# Reading substitutions in a nanobody against molybdopterin synthase

The starting design is a 118-residue nanobody (VHH), and the model cannot settle on where it sits on its target, the catalytic subunit of bacterial molybdopterin synthase. Every structure and every effect on binding here comes from computation, not experiment.

Target sequence: MTDLNALVAKIKKETDPDKVGMIVCHNGVVRGTTRAGEKAEFLEIDADWNAWREIIAEMRQAPGISAVEAHLFTGRRQVGDDVMLVAVAGDIRENVFPVFETTVNRLKKEAVRKKEGLSPVR

Starting nanobody: QVQLVEYGGGSVQAGGYLRLSCVASGSLFPLMTMGWYRQAPGKERELVASIDYRGKTDYADSVKGRFTISRDNAKNTVYLQMNSLKPEDTAVYYCAARWNPLKPPDYWGQGTQVTVSS

Co-folded model of the target and the binder:
């Protein structure tokens, strides 16, 4: 089962410990309400895998970065289920935080497609 | 390597305006802190304005309220809108980029002359 612990373990195993001072993680989950405040029951998740791979490859090249790992749960996802995991490892905050934030934002905007399933009116 | 090319310099009368632009190479431009620096003859190069990856800006006191820095990540471009220009703004203006905002710029443009006549 893929989870954040698995991504962090992979990073620690595969990176040079002399170069990694932090790992920053994102655990996206299905929220029971939309951004507009509507009651939601599920998300349908799909991906542009070419865009996904390209973004990750680009972010890996930034200075001070040792790893960029991400996983997307596709298909129907219920409230409380994971949607997207991202872990970025690098030397210092000033190098890691911009890459982490940019990676999450670009993956969500350019690669991930979401459709919300709303609750019927009671 | 990141290459920076400035545009939009020129001569203008006091009270006028100019807009500088700087086009950067590379797909990692959105991560960088961009800045405009200037150097008048016989003076040290000084920071005029900066903009980080989130769009947060900072300005020298001498230009605050008159100059506006902005960025367009889709075009790999940073801008400096210079309003209410004064003869004291006469300088060579340099675009600069840095990865770490706590360190000096990693990359510099060649500079563009701005001349403000009274």
């Amino acid at each position: 089962m893929t989870d954040l612990n698995a991504l962090v373990a992979k990073i620690k195993k595969e990176t040079d410990p002399d170069k990694v001072g932090m790992i920053v993680c994102h655990n996206g989950v299905v929220r029971g309400t939309t951004r507009a405040g509507e009651k939601a029951e599920f998300l349908e998740i799909d991906a542009d895998w070419n865009a996904w791979r390209e973004i990750i490859a680009e972010m890996r090249q930034a200075p001070g970065i040792s790893a960029v790992e991400a996983h997307l749960f596709t298909g129907r996802r219920q409230v409380g289920d994971d949607v997207m995991l991202v872990a970025v490892a690098g030397d210092i905050r000033e190098n890691v935080f911009p890459v982490f934030e940019t990676t999450v934002n670009r993956l969500k905007k350019e690669a991930v497609r979401k459709k919300e399933g709303l609750s019927p009116v009671r | 390597q990141v290459q920076l090319v400035e545009y939009g310099g020129g001569s203008v009368q006091a009270g006028g305006y100019l807009r500088l632009s700087c086009v950067a190479s590379g797909s990692l431009f959105p991560l960088m802190t961009m800045g405009w620096y200037r150097q008048a003859p016989g003076k040290e190069r000084e920071l005029v304005a900066s903009i980080d990856y989130r769009g947060k800006t900072d300005y020298a006191d001498s230009v605050k309220g008159r100059f506006t820095i902005s960025r367009d990540n889709a075009k790999n471009t940073v801008y400096l809108q210079m309003n209410s220009l004064k003869p004291e703004d006469t300088a060579v203006y340099y675009c600069a980029a840095r990865w770490n905002p706590l360190k000096p710029p990693d990359y510099w443009g060649q500079g563009t002359q701005v001349t403000v006549s009274s």

Residues are numbered sequentially along each chain, not by an antibody scheme. All substitutions are in the binder, and each mutant is compared with the parent sequence, meaning the best design up to that point.

## 1. L28K and R54Y

Per the model, L28K with R54Y probably lowers affinity for the target. CDR1 gains a positive charge while CDR2 trades one for an aromatic ring. Neither parent nor mutant docks convincingly, so no contact explains the drop.

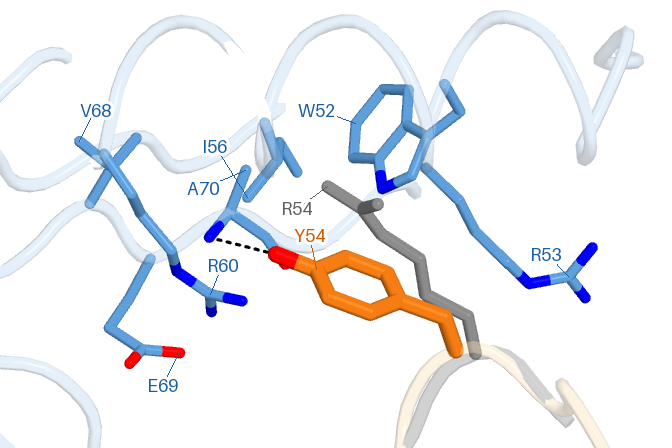
R54Y near target W52, R53 and E69, with the old binder overlaid on the new pose, the old side chain gray, the new one orange and target residues blue. Here and below, any dashes link polar atoms that lie close in one sampled model; the text follows the consensus of the predictions, so the two can differ.

## 2. L28W

Predicted binding strength for the L28W mutant is lower than for the parent sequence. Tryptophan keeps this CDR1 position hydrophobic and adds bulk, but the placement stays uncertain and the cause is unclear.

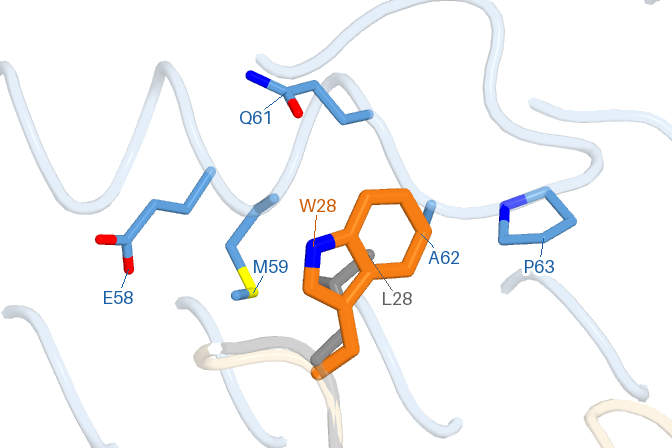
L28W beside target E58, M59 and A62.

## 3. L28G, Y53I, R54K and L102I

Introducing L28G, Y53I, R54K and L102I is expected to lower binding. All three CDRs change, with CDR1 losing a side chain and CDR2 an aromatic ring. There is still no dependable pose to interpret, so the starting design remains the parent.

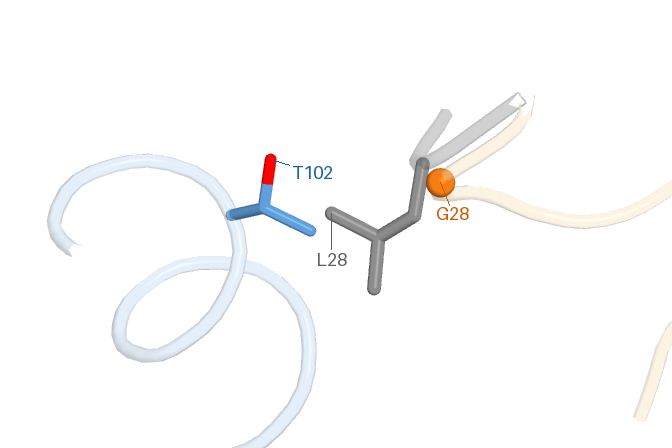
L28G near target T102, with the old binder overlaid on the new pose.

## 4. L31I

Once L31I is in the sequence, predicted affinity is far higher. The nanobody now takes a defined position, with I31 in CDR1 resting against target P98, V99 and T102, a largely nonpolar stretch of helix.

Isoleucine is leucine's isomer, but it branches closer to the backbone. That shape may fit the patch better or steady the loop, though there is no reliable earlier pose for comparison. L31I is carried forward.

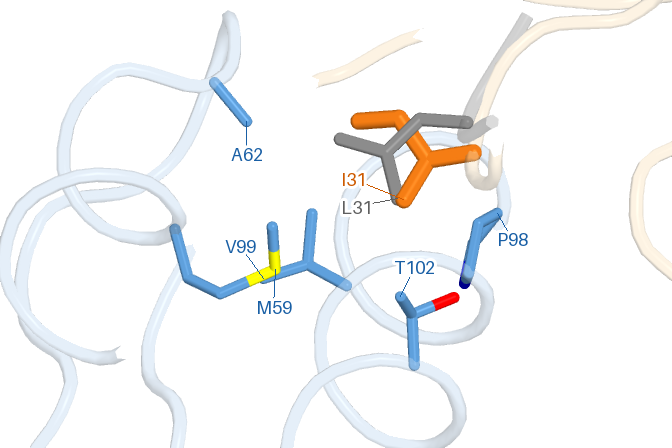
L31I with target M59, P98, V99 and T102.

## 5. Y53M

With Y53M included, the binder is predicted to fall far short of the parent sequence. In CDR2, Y53 lies against target P98 and E101 and hydrogen bonds to E101. Methionine lacks both the ring and the hydroxyl, and the mutant has no clear docking position. In this background, the tyrosine seems to be an anchor.

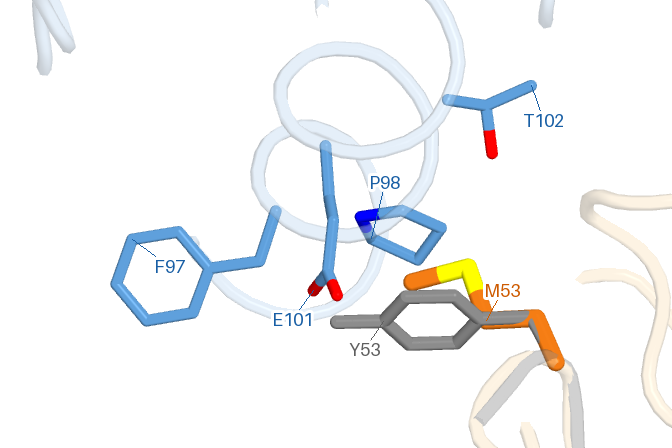
Y53M by target P98 and E101, with the mutant overlaid on the parent's pose.

## 6. P30L and N100Y

P30L and N100Y in the binder: likely a much poorer binder than the parent, by the model's estimate. P30 in CDR1 only grazes target T102, while N100 in CDR3 sits against target E94. With larger side chains at both places, the pose becomes uncertain. Crowding or the loss of proline's rigidity could be responsible.

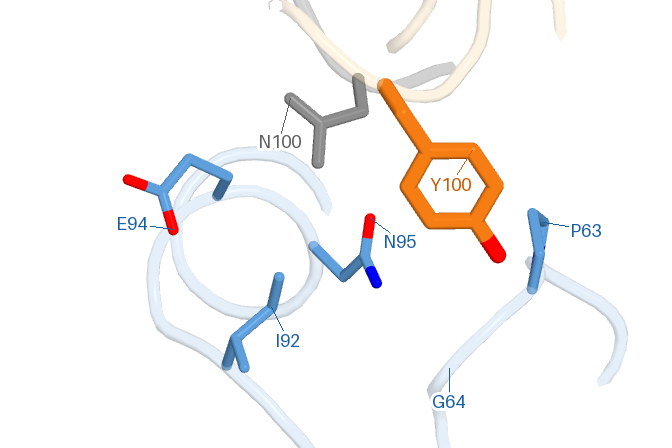
N100Y near target I92, E94 and N95.

## 7. N100P and L102K

Per the model, N100P with L102K probably lowers affinity sharply. Both original CDR3 residues lean on target E94. A lysine might seem a natural partner for that glutamate, but the mutant has no trustworthy pose in which to find such a pairing. The two effects cannot be separated.

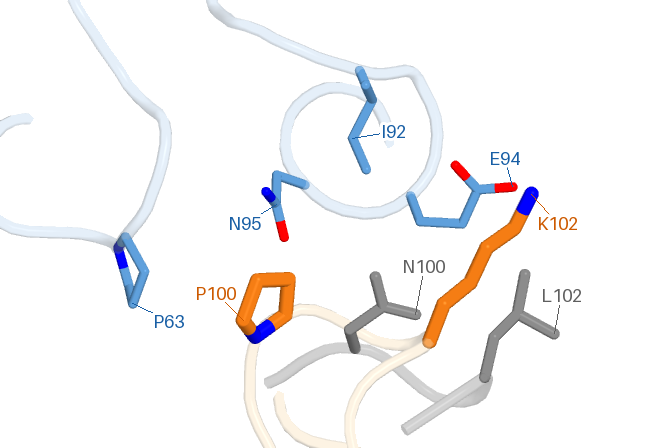
N100P and L102K near target E94 and N95, with the mutant overlaid on the parent's pose.

## 8. P30E and L102N

Computed binding strength for the P30E, L102N mutant is higher than for the parent sequence. Where proline barely reached target T102, E30 lies against both T102 and R106, bringing an acid near a positive charge. N102 replaces leucine's packing on target E94 with a hydrogen bond, a plausible better match for a carboxylate.

Binder L28 also gains packing and a backbone hydrogen bond with target E58. Both substitutions are kept, and neither can claim the gain alone.

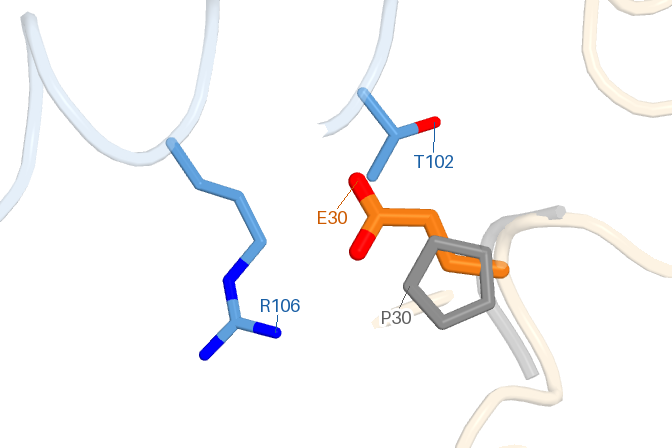
P30E with target T102 and R106.

## 9. E30R and Y53K

Introducing E30R and Y53K is predicted to weaken binding greatly. The nanobody docks differently: residue 30 leaves target T102 and R106 for P63, and residue 53 gives up target P98 and E101 to brush Q61. Arginine may be repelled by target R106, and lysine removes the tyrosine's ring and hydroxyl, so either could drive the move.

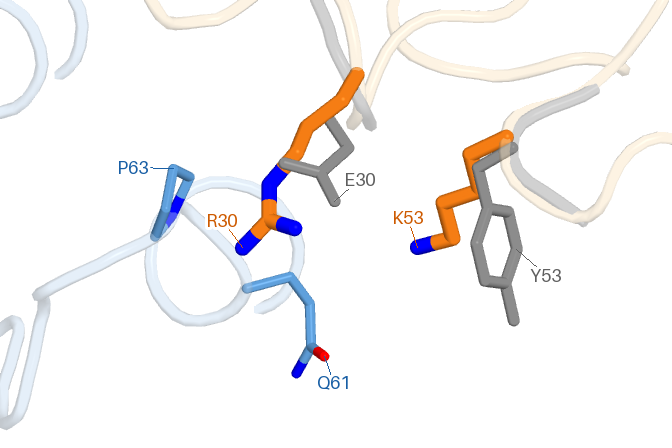
Y53K and E30R near target Q61 and P63, with the old binder overlaid on the new pose.

## 10. M32Y, R54H, N100P and P101S

Once M32Y, R54H, N100P and P101S are in the sequence, modelled affinity is higher. In CDR3, P100 rests on target P98 where N100 touched E94, and S101 hydrogen bonds to target N95 where proline had no lasting contact. Binder W99 gains packing on target A62 and V99, plus its own hydrogen bond to N95. Shifting the proline by one position may reshape the loop favorably.

In CDR2, H54 replaces arginine's salt bridge to target E101 with a hydrogen bond and packing, and Y53 loses its hydrogen bond to that glutamate. Residue 32 makes no consistent contact before or after. All four substitutions go forward as a group.

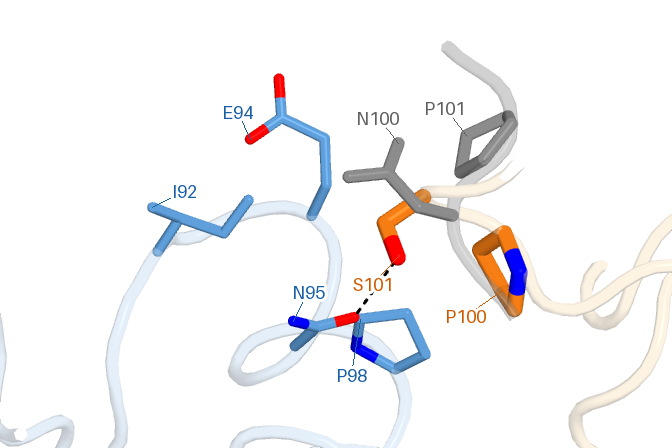
N100P and P101S with target E94, N95 and P98.

## 11. Y53M

With Y53M included in this newer background, the binder is predicted to outbind the parent sequence. Methionine keeps the packing on target P98, and binder S101 gains contact with target E94.

This same substitution was very costly in mutant 5, where tyrosine held a hydrogen bond to target E101. Here that bond is already gone and H54 engages E101, so a flexible nonpolar side chain may be all that position 53 needs. M53 joins the parent sequence.

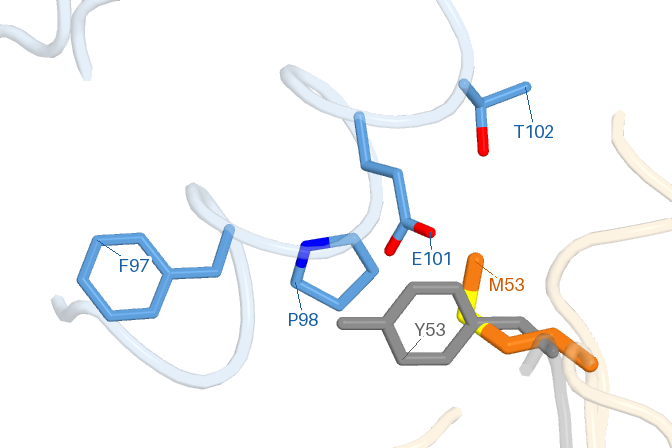
Y53M with target F97, P98 and E101.

## 12. S27G, L28M, E30K and W99N

S27G, L28M, E30K and W99N in the binder: computed to be a far poorer binder than the parent. In the parent, S27 touches target E58, L28 covers target E58, M59 and A62, and E30 now forms a salt bridge with target R106. W99 spans target A62, P63 and V99 and bonds to N95.

The mutant no longer docks reliably. Reversing the charge at 30 and removing the large ring at 99 are both plausible causes.

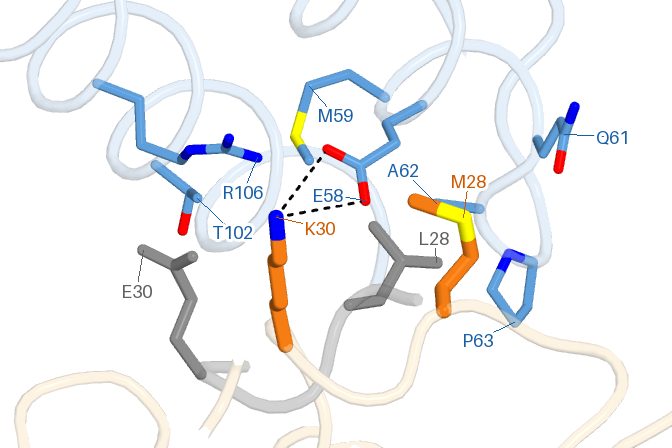
L28M and E30K near target E58, M59, T102 and R106.

## 13. I31L, M53Y, H54R and P104E

Per the model, combining I31L, M53Y, H54R and P104E probably lowers affinity. Locally things look fine: L31 keeps isoleucine's partners and adds target M59, Y53 hydrogen bonds to target E101, and R54 restores the salt bridge there. Residue 104 stays off the interface.

Elsewhere, binder L28 loses target M59 and binder W99 loses target V99. The added polar contacts may not make up for that lost nonpolar packing.

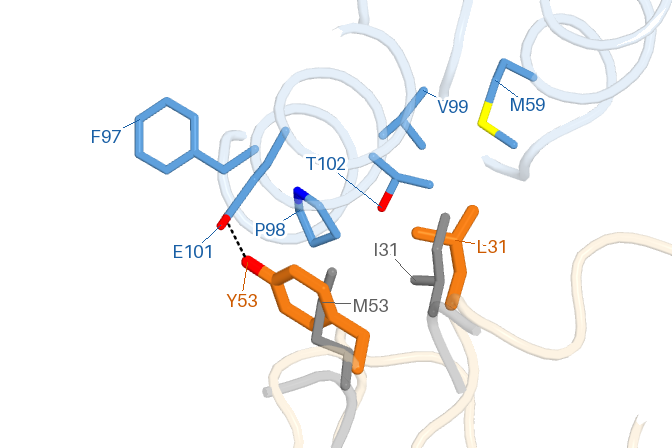
I31L and M53Y with target M59, P98, V99 and E101.

## 14. E30P, M53Y, H54R and N102K

Predicted binding strength for the E30P, M53Y, H54R, N102K mutant is below that of the parent sequence. Y53 adds packing on target E101 and R54 forms a salt bridge with it. Residue 102, by now without a stable contact, finds none as lysine.

P30 gives up the salt bridge to target R106 and hardly reaches T102, while binder L28 loses its hold on target E58 and M59. A looser CDR1 is a reasonable explanation.

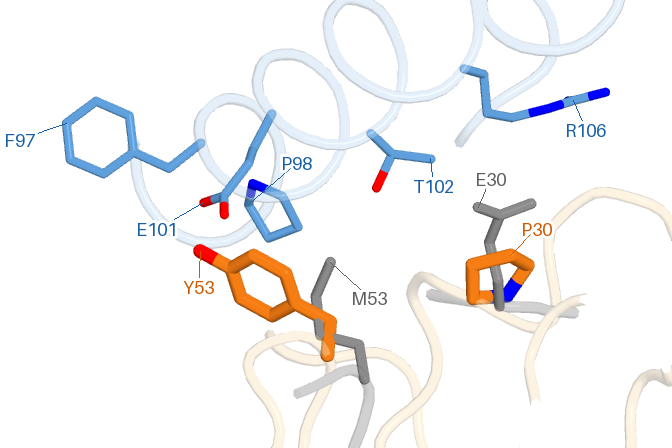
M53Y and E30P with target P98, E101, T102 and R106.

## 15. L28F and H54I

Introducing L28F and H54I is expected to reduce binding substantially. F28 keeps leucine's packing partners and adds target Q61, but loses the backbone hydrogen bond to target E58, which binder S27 now bonds to instead. I54 cannot hydrogen bond through its side chain and loses touch with target E101.

Binder E30 also lets go of target R106, and binder S101 of target E94. The cost may lie in these scattered losses, mostly at charged target residues.

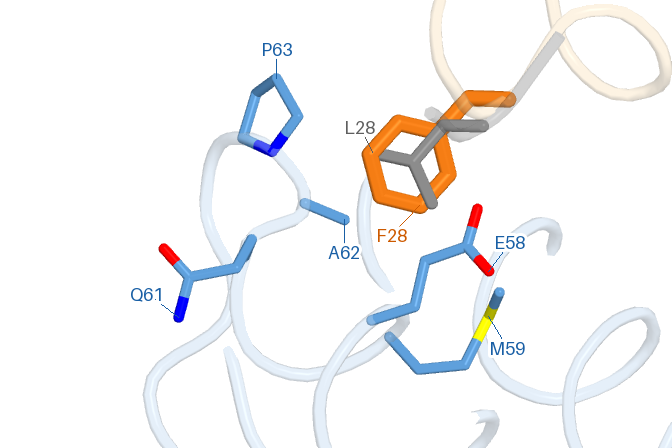
L28F with target E58, M59, Q61 and A62.

## 16. E30Y

Once E30Y is in the sequence, computed affinity is far lower. Tyrosine still lies against target T102 and R106, but being neutral it cannot form the salt bridge. As the only substitution, it gives the clearest evidence that the negative charge matters here, though the ring's bulk could also contribute.

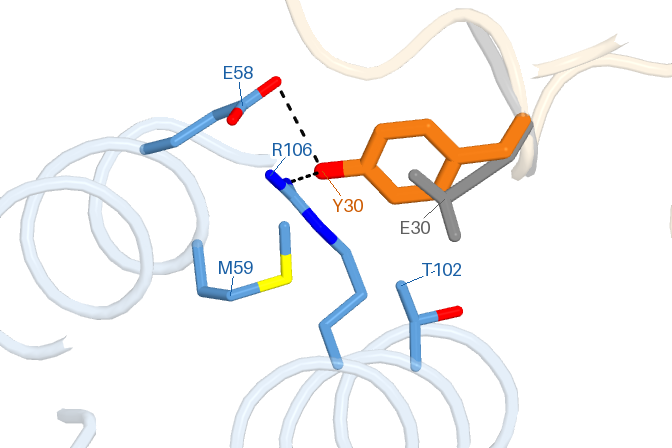
E30Y with target T102 and R106.

## 17. L28D

With L28D included, the binder is predicted to underperform the parent sequence badly. Leucine packs against target E58, M59 and A62, with its backbone bonded to E58, whereas the aspartate mutant has no well-defined pose. A short, charged side chain probably covers M59 and A62 poorly and may be repelled by E58.

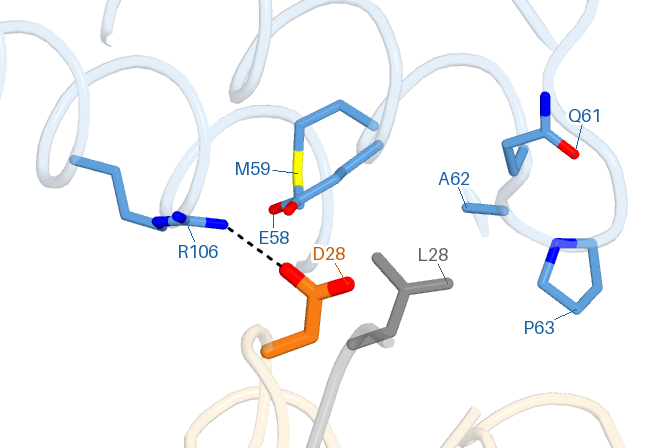
L28D near target E58, M59 and A62.

## 18. E30I, I31L, M53Y and G55D

E30I, I31L, M53Y and G55D in the binder: likely much weaker than the parent, according to the prediction. I30 keeps target T102 but loses R106 altogether. L31 again adds target M59, Y53 regains its hydrogen bond to target E101, and residue 55 makes no lasting contact either way. The missing salt bridge echoes mutant 16, although the other substitutions may share the blame.

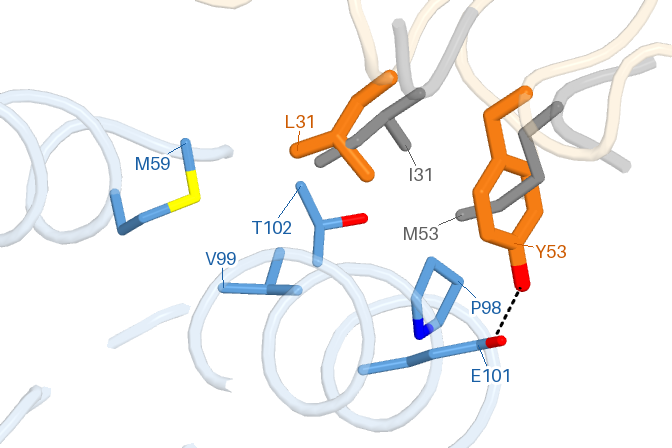
I31L and M53Y with target M59, P98, E101 and T102.

## The best design

Mutant 11 comes out on top, with a confidently modelled interface and far stronger predicted binding than the start. It carries P30E, L31I, M32Y, Y53M, R54H, N100P, P101S and L102N.

Final nanobody: QVQLVEYGGGSVQAGGYLRLSCVASGSLFEIYTMGWYRQAPGKERELVASIDMHGKTDYADSVKGRFTISRDNAKNTVYLQMNSLKPEDTAVYYCAARWPSNKPPDYWGQGTQVTVSS

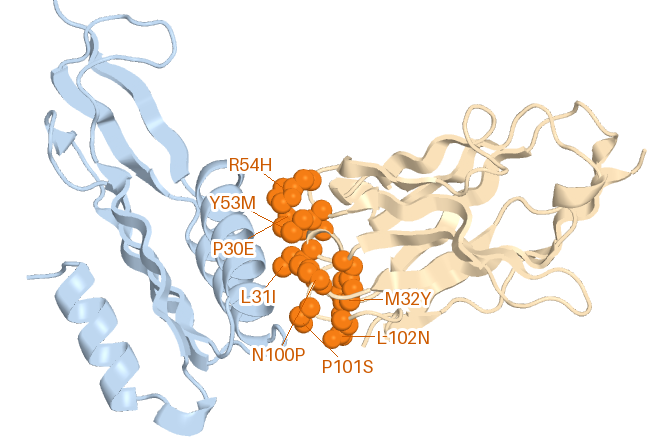
The whole final complex, with the target pale blue, the binder pale orange and side chains that differ from the start as orange spheres.

## What this target wants

The predictions favor nonpolar cover for the target's helical P98 and V99 and the neighboring M59, A62 and P63. Binder I31 has the most direct support, since leucine to isoleucine alone brings a large predicted gain. L28 covers target M59 and A62, W99 reaches target A62, P63 and V99, and M53 and P100 meet target P98.

Around that patch, they favor matched polar partners: glutamate at binder 30 for target R106, histidine at 54 for target E101, and hydrogen bonds from S101 and W99 to target N95. Binder S27 and the L28 backbone hold target E58. H54, P100 and S101 arrive together, so their individual worth is uncertain, and Y32 and N102 have no steady contact in the final model.

The predictions argue against aspartate at 28, neutral or positive replacements for E30, and combinations that strip out W99 or H54. Position 53 depends on context, with tyrosine favored while it is bonded to target E101 in the early design and methionine once the neighboring loops change. Avoid judging a substitution by its own new contacts alone, because several mutants gain one locally, lose others elsewhere and are predicted to bind more weakly.